Substitutions in a minibinder against thioredoxin

The target is thioredoxin from the thioautotrophic gill symbiont of Bathymodiolus thermophilus.

Target sequence: MAVLELNKSNFDDTIQKNDIVVLDFWAPWCGPCKQFAPTYDAVSEKISDVVFAKINTEDEQELGAQFQIRSIPTLMIFREQIAIFSQPGALSGADLEAVIKKAQELDMDKVREEIAKNQKDG

Starting binder sequence: QNFFAAVQPRGNLLIIASIERDGRDVTIFIFVTRRGRRVTVSASAEDGERYRGLVRRVARRLRRAARRLRRRRTFSEDVARAARRILLALQ

In silico complex, binder last:
């Protein structure tokens, strides 16, 4: 599966329409980001029921700010429109696969229940 | 074990962590909000009734820590770090 380029115009729609979306926040000047890209691409070819995307933070500064991206690369995972994972730094292919498997196994009813409790206290 | 922390679009913080208890992995869900000077912390577990006391202690300790951190520009990172420490200490 080709890695999708996300920007301000397609970000919301992509998150809305797909169960799980994995995001790589990167920049062209970032050596570690470029070193990670082959690993990211390889994992995307192995897992077909998950959308893999990348966000060029030089072009998408508002998206980076929205999620408080303070260093790159940063990996993020959305499941059912909820950001459930965000971690600065690259992962090995095996570790990235393991994190995605965990994301697939989460009890999202419980996650939503927890979020709803706090909104009432707000 | 696993510790996930993710900033939501409005800056709220979701934490999902597995800790070992009674020879089992227990998944804890924590949601933290900051609205002005008010901080809220809610927590639950997959097997909520069994771990009710643990969950209450986690929420209480994290709420106290998060209130001390509420003015930090790095609030989400600092709170996530505090949560990791609290969960390790109660494991």
């Amino acid at each position: 599966m080709a890695v999708l380029e996300l920007n301000k115009s397609n970000f919301d729609d992509t998150i809305q329409k797909n169960d799980i979306v994995v995001l790589d926040f990167w920049a062209p000047w970032c050596g570690p980001c470029k070193q990670f890209a082959p690993t990211y691409d390889a994992v995307s070819e192995k897992i077909s029921d998950v959308v893999f995307a990348k966000i060029n933070t030089e072009d998408e500064q508002e998206l980076g700010a929205q999620f408080q991206i303070r260093s790159i690369p940063t990996l993020m995972i959305f499941r059912e429109q909820i950001a459930i994972f965000s971690q600065p730094g690259a992962l090995s292919g095996a570790d990235l696969e393991a994190v995605i498997k965990k994301a697939q196994e989460l009890d999202m009813d419980k996650v939503r229940e927890e979020i709803a409790k706090n909104q009432k206290d707000g | 074990q696993n510790f996930f922390a993710a900033v939501q679009p409005r800056g709220n913080l979701l934490i999902i962590a597995s800790i070992e208890r009674d020879g089992r992995d227990v998944t804890i869900f924590i949601f933290v909000t900051r609205r002005g000077r008010r901080v809220t912390v809610s927590a639950s577990a997959e097997d909520g009734e069994r771990y009710r006391g643990l969950v209450r202690r986690v929420a209480r300790r994290l709420r106290r820590a998060a209130r001390r951190l509420r003015r930090r520009r790095t609030f989400s990172e600092d709170v996530a770090r505090a949560a990791r420490r609290i969960l390790l200490a109660l494991q």

All structures and binding outcomes here are computed predictions, and none comes from an experimental measurement.

Trial 1. F31→K, in the binder's third strand, sharply reduces predicted binding. F31 lies against target I115 and N118, with a backbone hydrogen bond to N118. The lysine variant cannot be placed reliably on the target, so its contacts are unknown, but a charge is plausibly a poor replacement for a ring beside the nonpolar I115. The starting design remains the incumbent.

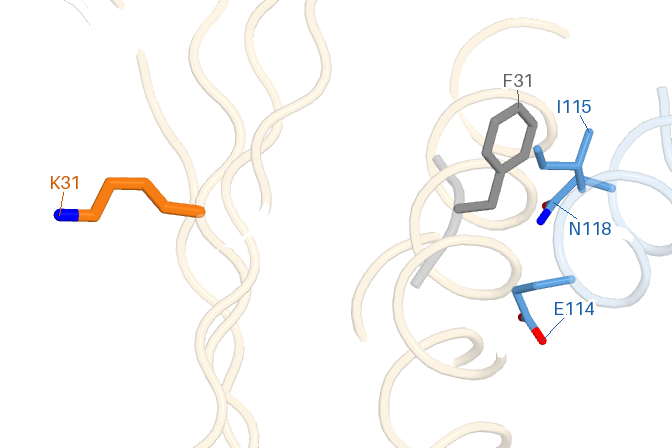
F31→K laid onto the earlier design's pose, with the old side chain in gray, the new one in orange and target E114, I115 and N118 in blue. These views use one predicted model apiece and draw its polar contacts as dashes; the text goes by what most predictions agree on, which may be fewer bonds.

Trial 2. S42→G, in the fourth strand, is computed to be favorable. Serine hydrogen-bonds to target E114, whereas glycine only grazes target N118. Elsewhere, binder V7 gains contact with target F67. The serine bond is evidently dispensable, and removing the side chain may let the sheet settle differently against the target. S42→G is carried forward.

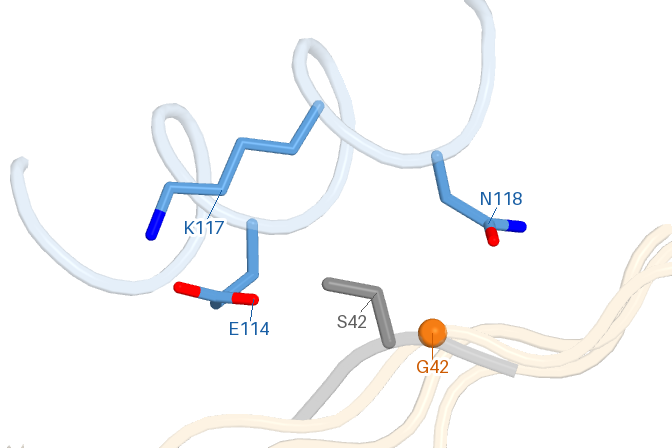
S42→G with target E114, K117 and N118.

Trial 3. With F31→L/A43→V, in the third and fourth strands, predicted affinity is higher. The leucine touches target N118 and Q119, where the ring touched I115 and N118. Binder position 43 trades a marginal contact with target E114 for a backbone hydrogen bond to N118, and binder S44 also bonds to N118, while binder I16 leaves target I84. Better engagement of the N118 amide may explain the gain, though neither substitution can be credited alone. Both enter the incumbent.

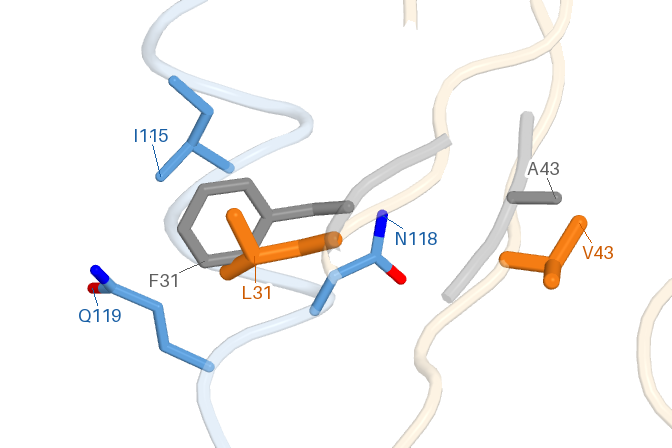
F31→L/A43→V with target I115, N118 and Q119.

Trial 4. V7→I/Q8→N, both in the first strand, is expected to hurt greatly. In the incumbent, V7 rests against target F67 and Q68, and Q8 touches target A83 and hydrogen-bonds to its backbone. The variant has no dependable placement. Both changes are conservative, but isoleucine may crowd the site, or the shorter asparagine may fall short of A83.

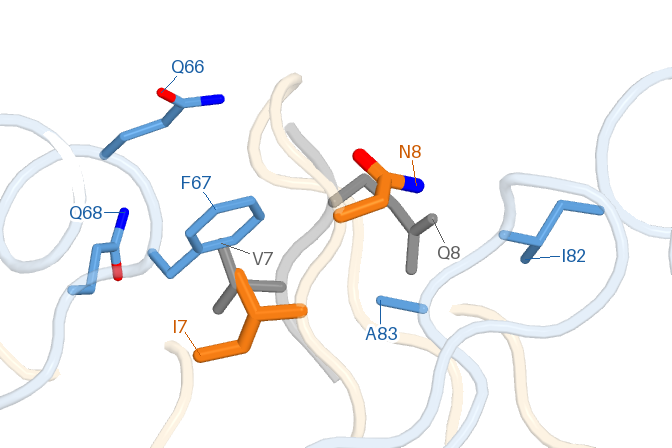
V7→I/Q8→N with target Q66, F67, Q68, I82 and A83.

Trial 5. F29→M/V43→A, in the third and fourth strands, lowers predicted affinity. Methionine keeps the ring's contacts with target V111 and E114 and adds K110. Alanine loses the backbone bond to target N118, and binder S44 loses its bond to that residue too. Binder E46 leaves target K110, and binder I16 shifts from target V111 to I84. The weaker hold on N118 is a plausible cause, although the two substitutions are not separated.

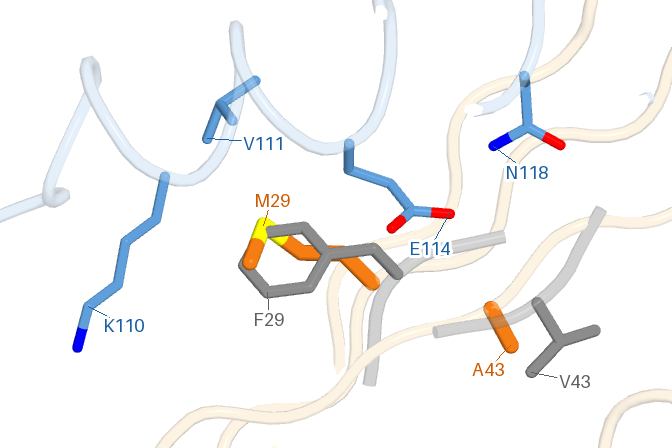
F29→M/V43→A with target K110, V111, E114 and N118.

Trial 6. For A6→S/L14→Y, in the first and second strands, computed binding goes down steeply. A6 nestles against the target strand at A83, I84 and F85, and L14 meets target I115. No trustworthy complex emerges for the variant. Each substitution brings a hydroxyl to a nonpolar surface, and tyrosine adds bulk as well, so either could be responsible.

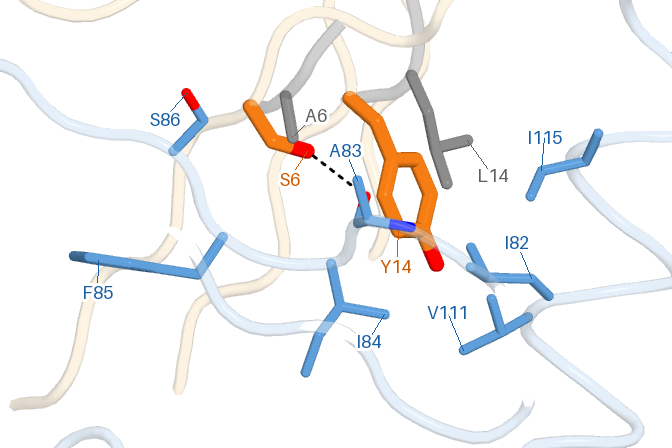
A6→S/L14→Y with target A83, I84, F85, V111 and I115.

Trial 7. P9→S/I16→W, in the loop after the first strand and in the second strand, is computed to be strongly unfavorable. P9 sits against target F67 and F78, with a backbone hydrogen bond to Q66, while I16 touches target V111. The variant's position on the target is uncertain. Serine gives up the proline's rigidity and nonpolar surface, and tryptophan may be too large for the space at position 16.

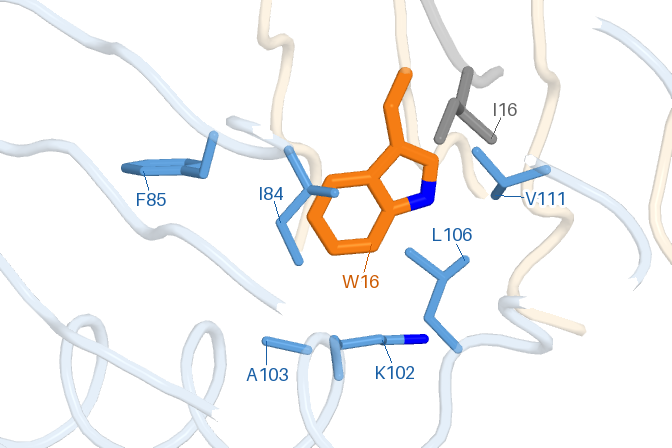
I16→W with target I84, F85, K102, A103, L106 and V111.

Trial 8. V7→E/E46→Y, in the first strand and the loop after the fourth, leaves predicted affinity far lower. Beforehand, V7 contacts target F67 and Q68, and E46 contacts target K110. The new contacts cannot be assigned reliably. The pair puts a charge beside an aromatic ring and removes an acid from beside a lysine, and both changes could be costly.

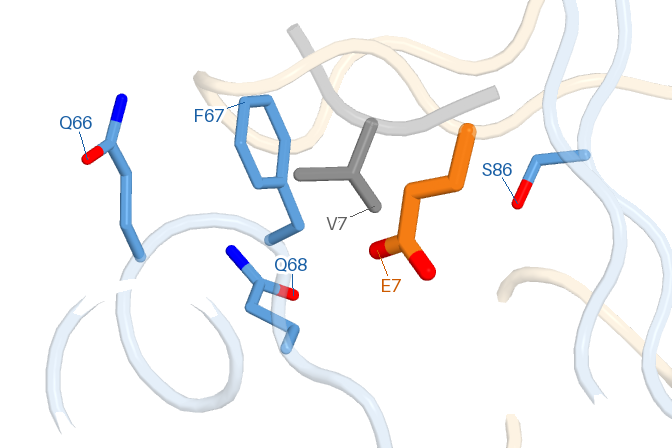
V7→E with target Q66, F67, Q68 and S86.

Trial 9. With L31→I/R73→F, in the third strand and the loop before the second helix, predicted binding is greatly reduced. Position 31 moves from target N118 and Q119 to E114, I115 and N118. F73 leans on target R70 but lacks the backbone bond that R73 makes to it. Binder R38 and T40 gain hydrogen bonds to target N118, while binder V7 loses target F67 and binder P9 loses target Q66 and F78. The losses around V7 and P9 appear to outweigh the additions at the target helix.

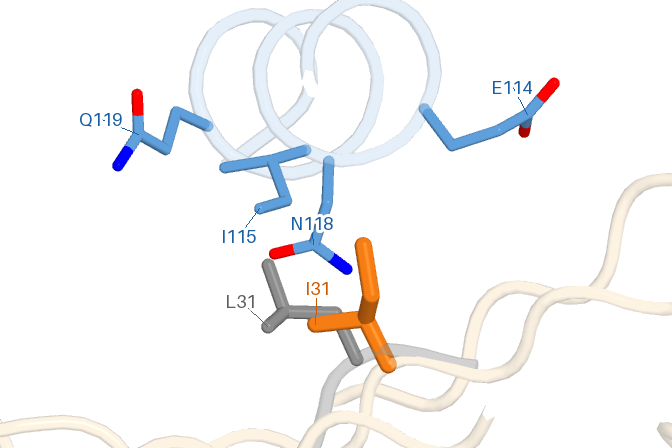
L31→I with target E114, I115, N118 and Q119.

Trial 10. L14→F, in the second strand, is expected to hurt. Leucine contacts target I115, and phenylalanine reaches I82 and V111 as well, but binder I16 loses its own contact with V111. The ring may displace its neighbor, so that touching more of the target does not yield a better fit. L14 stays.

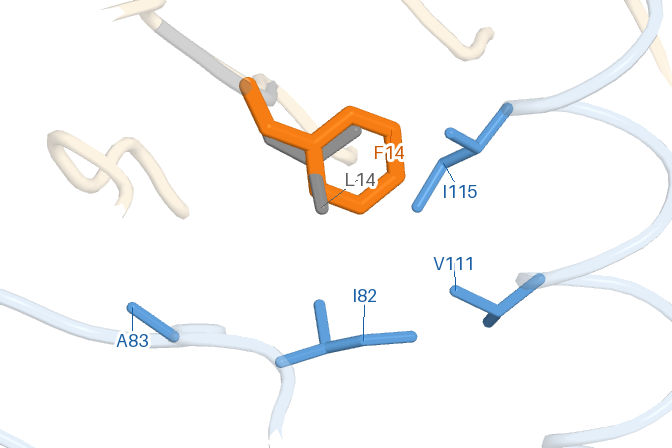
L14→F with target I82, A83, V111 and I115.

Trial 11. F29→V, in the third strand, improves predicted binding. The ring lies against target V111 and E114, whereas valine meets E114 and I115 and makes a backbone hydrogen bond to N118. Binder A5 gains a backbone pairing with target I84, binder I16 regains I84, and binder S44 bonds to the backbone of target E114. Binder N2 loses its hold on target K102, and binder E77 loses its salt bridge to target R70. A smaller side chain that favors strands may let the sheet sit closer. F29→V joins the incumbent.

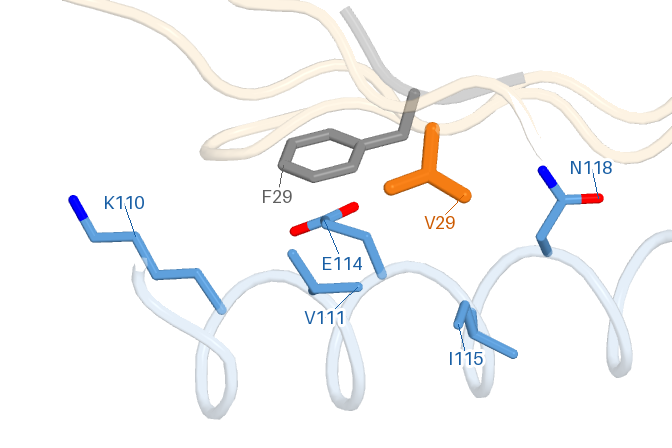
F29→V with target K110, V111, E114, I115 and N118.

Trial 12. After A45→F, in the fourth strand, predicted binding is essentially unchanged. The alanine backbone hydrogen-bonds to target E114 and K117, while phenylalanine only brushes E114. Binder S44 and E46 each lose a hydrogen bond to E114, although S44 now rests against it. These bonds seem to contribute little, or their loss is offset. The incumbent keeps A45.

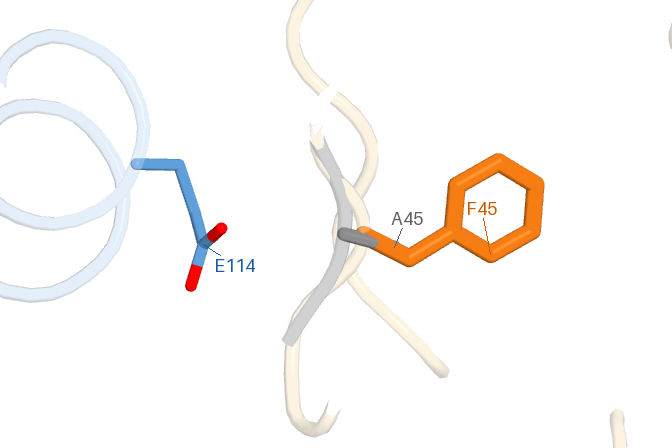
A45→F with target E114.

Trial 13. Q8→N/R73→K, in the first strand and the loop before the second helix, is computed to be very unfavorable. Asparagine loses the glutamine's bond to the target A83 backbone and only skims Q66, F67 and A83. K73 preserves the backbone bond to target R70, and binder E77 regains its salt bridge there, but binder P9 loses its bond to target Q66. The contacts suggest that the shorter amide is the problem, consistent with trial 4, though neither trial isolates it.

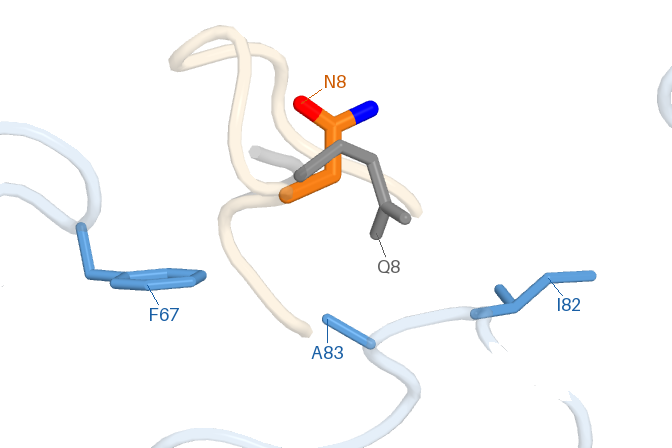
Q8→N with target F67, I82 and A83.

Trial 14. L31→M/S76→I, in the third strand and second helix, leaves predicted affinity about the same. Methionine extends the leucine's contact with target N118 to I115 and Q119. Isoleucine touches target Q68 without the serine's hydrogen bond, and binder V7 loses Q68. The substitutions may each be neutral or may cancel, and neither is carried forward.

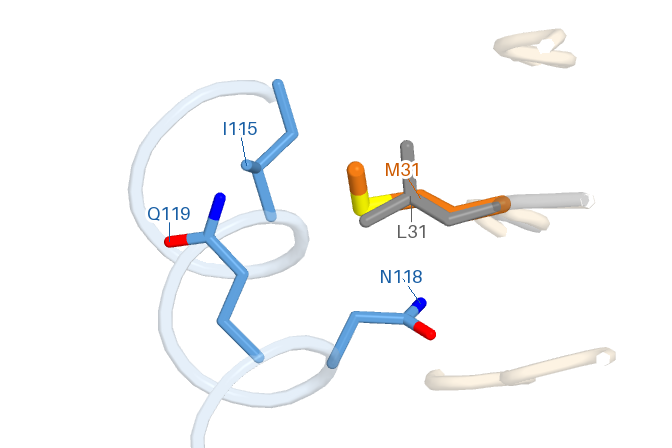
L31→M with target I115, N118 and Q119.

Trial 15. With A5→L, in the first strand, computed binding goes down sharply. A5 pairs backbone to backbone with target I84 and S86, joining the binder's strand to the target's. The variant gives no credible bound arrangement. Leucine has the same backbone groups, so its bulk presumably keeps the strands from closing.

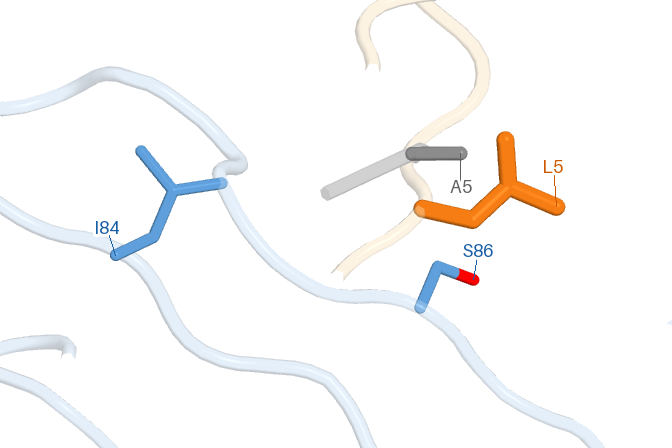
A5→L with target I84 and S86.

Trial 16. V43→E, in the fourth strand, is expected to hurt badly. In the present incumbent, valine has only a glancing contact with target N118, while glutamate makes a backbone hydrogen bond to it. The contacts do not explain the loss. One possibility is that glutamate supports the binder's own sheet less well than a small nonpolar residue does.

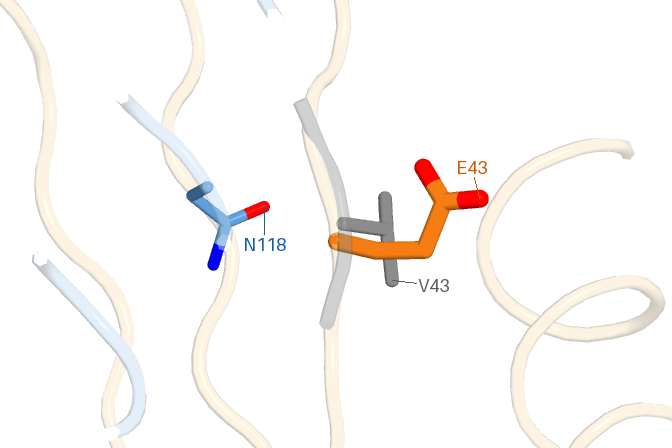
V43→E with target N118.

Trial 17. V7→Q, in the first strand, reduces predicted binding. Glutamine keeps the valine's contact with target Q68 but loses F67. Binder P9 now touches target Q66 without hydrogen-bonding to it and leaves F78, and binder S76 loses its bond to target Q68. A compact nonpolar residue at position 7 seems to seat this whole region against the target's aromatic rings.

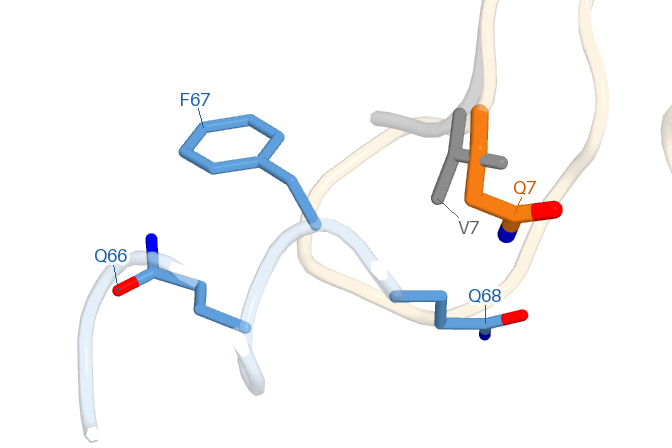
V7→Q with target Q66, F67 and Q68.

Trial 18. For N2→D/Q8→L, both in the first strand, predicted affinity is much lower. N2 is only just in reach of target K102, whereas Q8 bonds to the target A83 backbone. The variant's placement is too uncertain to read. Aspartate should suit a nearby lysine, so the leucine side chain's inability to hydrogen-bond is the likelier cause, though it is not tested alone.

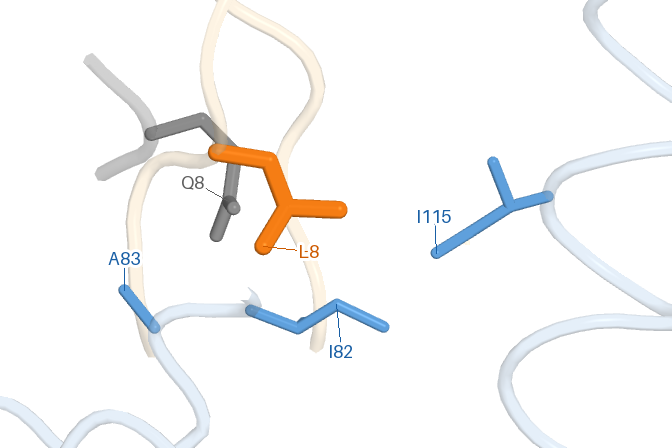
Q8→L with target I82, A83 and I115.

Trial 19. V7→P, in the first strand, is computed to be highly unfavorable. Proline retains target Q68 but loses F67, and binder A5 loses its backbone pairing with target I84. Binder F4 slips from target I84 and L106 to F85, while binder E77 recovers its salt bridge to target R70. Proline lacks a backbone NH and restricts the chain, so it probably distorts the pairing strand.

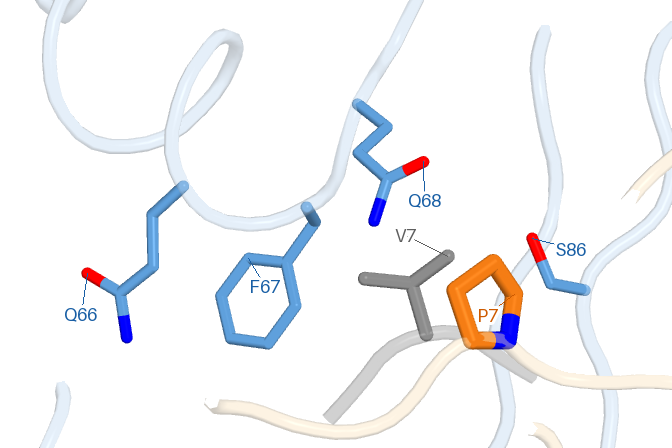
V7→P with target Q66, F67, Q68 and S86.

The best design is the incumbent from trial 11, carrying F29→V/F31→L/S42→G/A43→V. Its predicted binding is greatly improved over the start, and its interface is modelled with confidence.

Final binder sequence: QNFFAAVQPRGNLLIIASIERDGRDVTIVILVTRRGRRVTVGVSAEDGERYRGLVRRVARRLRRAARRLRRRRTFSEDVARAARRILLALQ

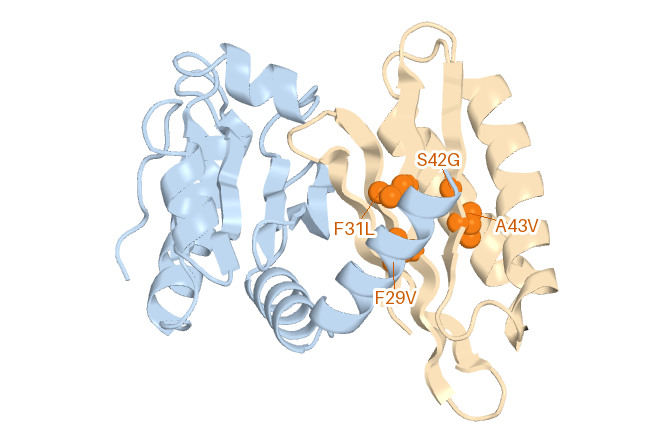
The whole final complex, with the target in pale blue, the binder in pale orange and the side chains that differ from the start as orange spheres.

Against this target, the predictions favor a binder strand that pairs with target I84 and S86, with small residues at binder positions 5 and 6. Beside them, binder F4 covers target I84, K102, A103 and L106. Position 7 is best served by valine against target F67, and position 8 appears to need an amide long enough to reach the target A83 backbone. Binder P9 supplies a nonpolar ring against target F67 and F78.

Toward the target's last helix, the predictions favor aliphatic side chains of modest size: binder L14 against target I115, I16 against target I84, L106 and V111, and V29 against target E114 and I115. Leucine at binder position 31 and valine at 43 are favorable as a pair, and glycine is preferred to serine at 42. Binder S44, A45 and E46 add polar contacts to this helix, though some can be lost at little computed cost.

The predictions argue against leucine at binder position 5, glutamine or proline at 7, aromatic rings at 14 or 29, lysine at 31 and glutamate at 43. Replacing Q8 or P9, or enlarging I16, also looks risky, on the evidence of paired substitutions only. Extra contacts elsewhere, including the salt bridge from binder E77 to target R70, are not expected to make up for disturbing the first strand and its loop.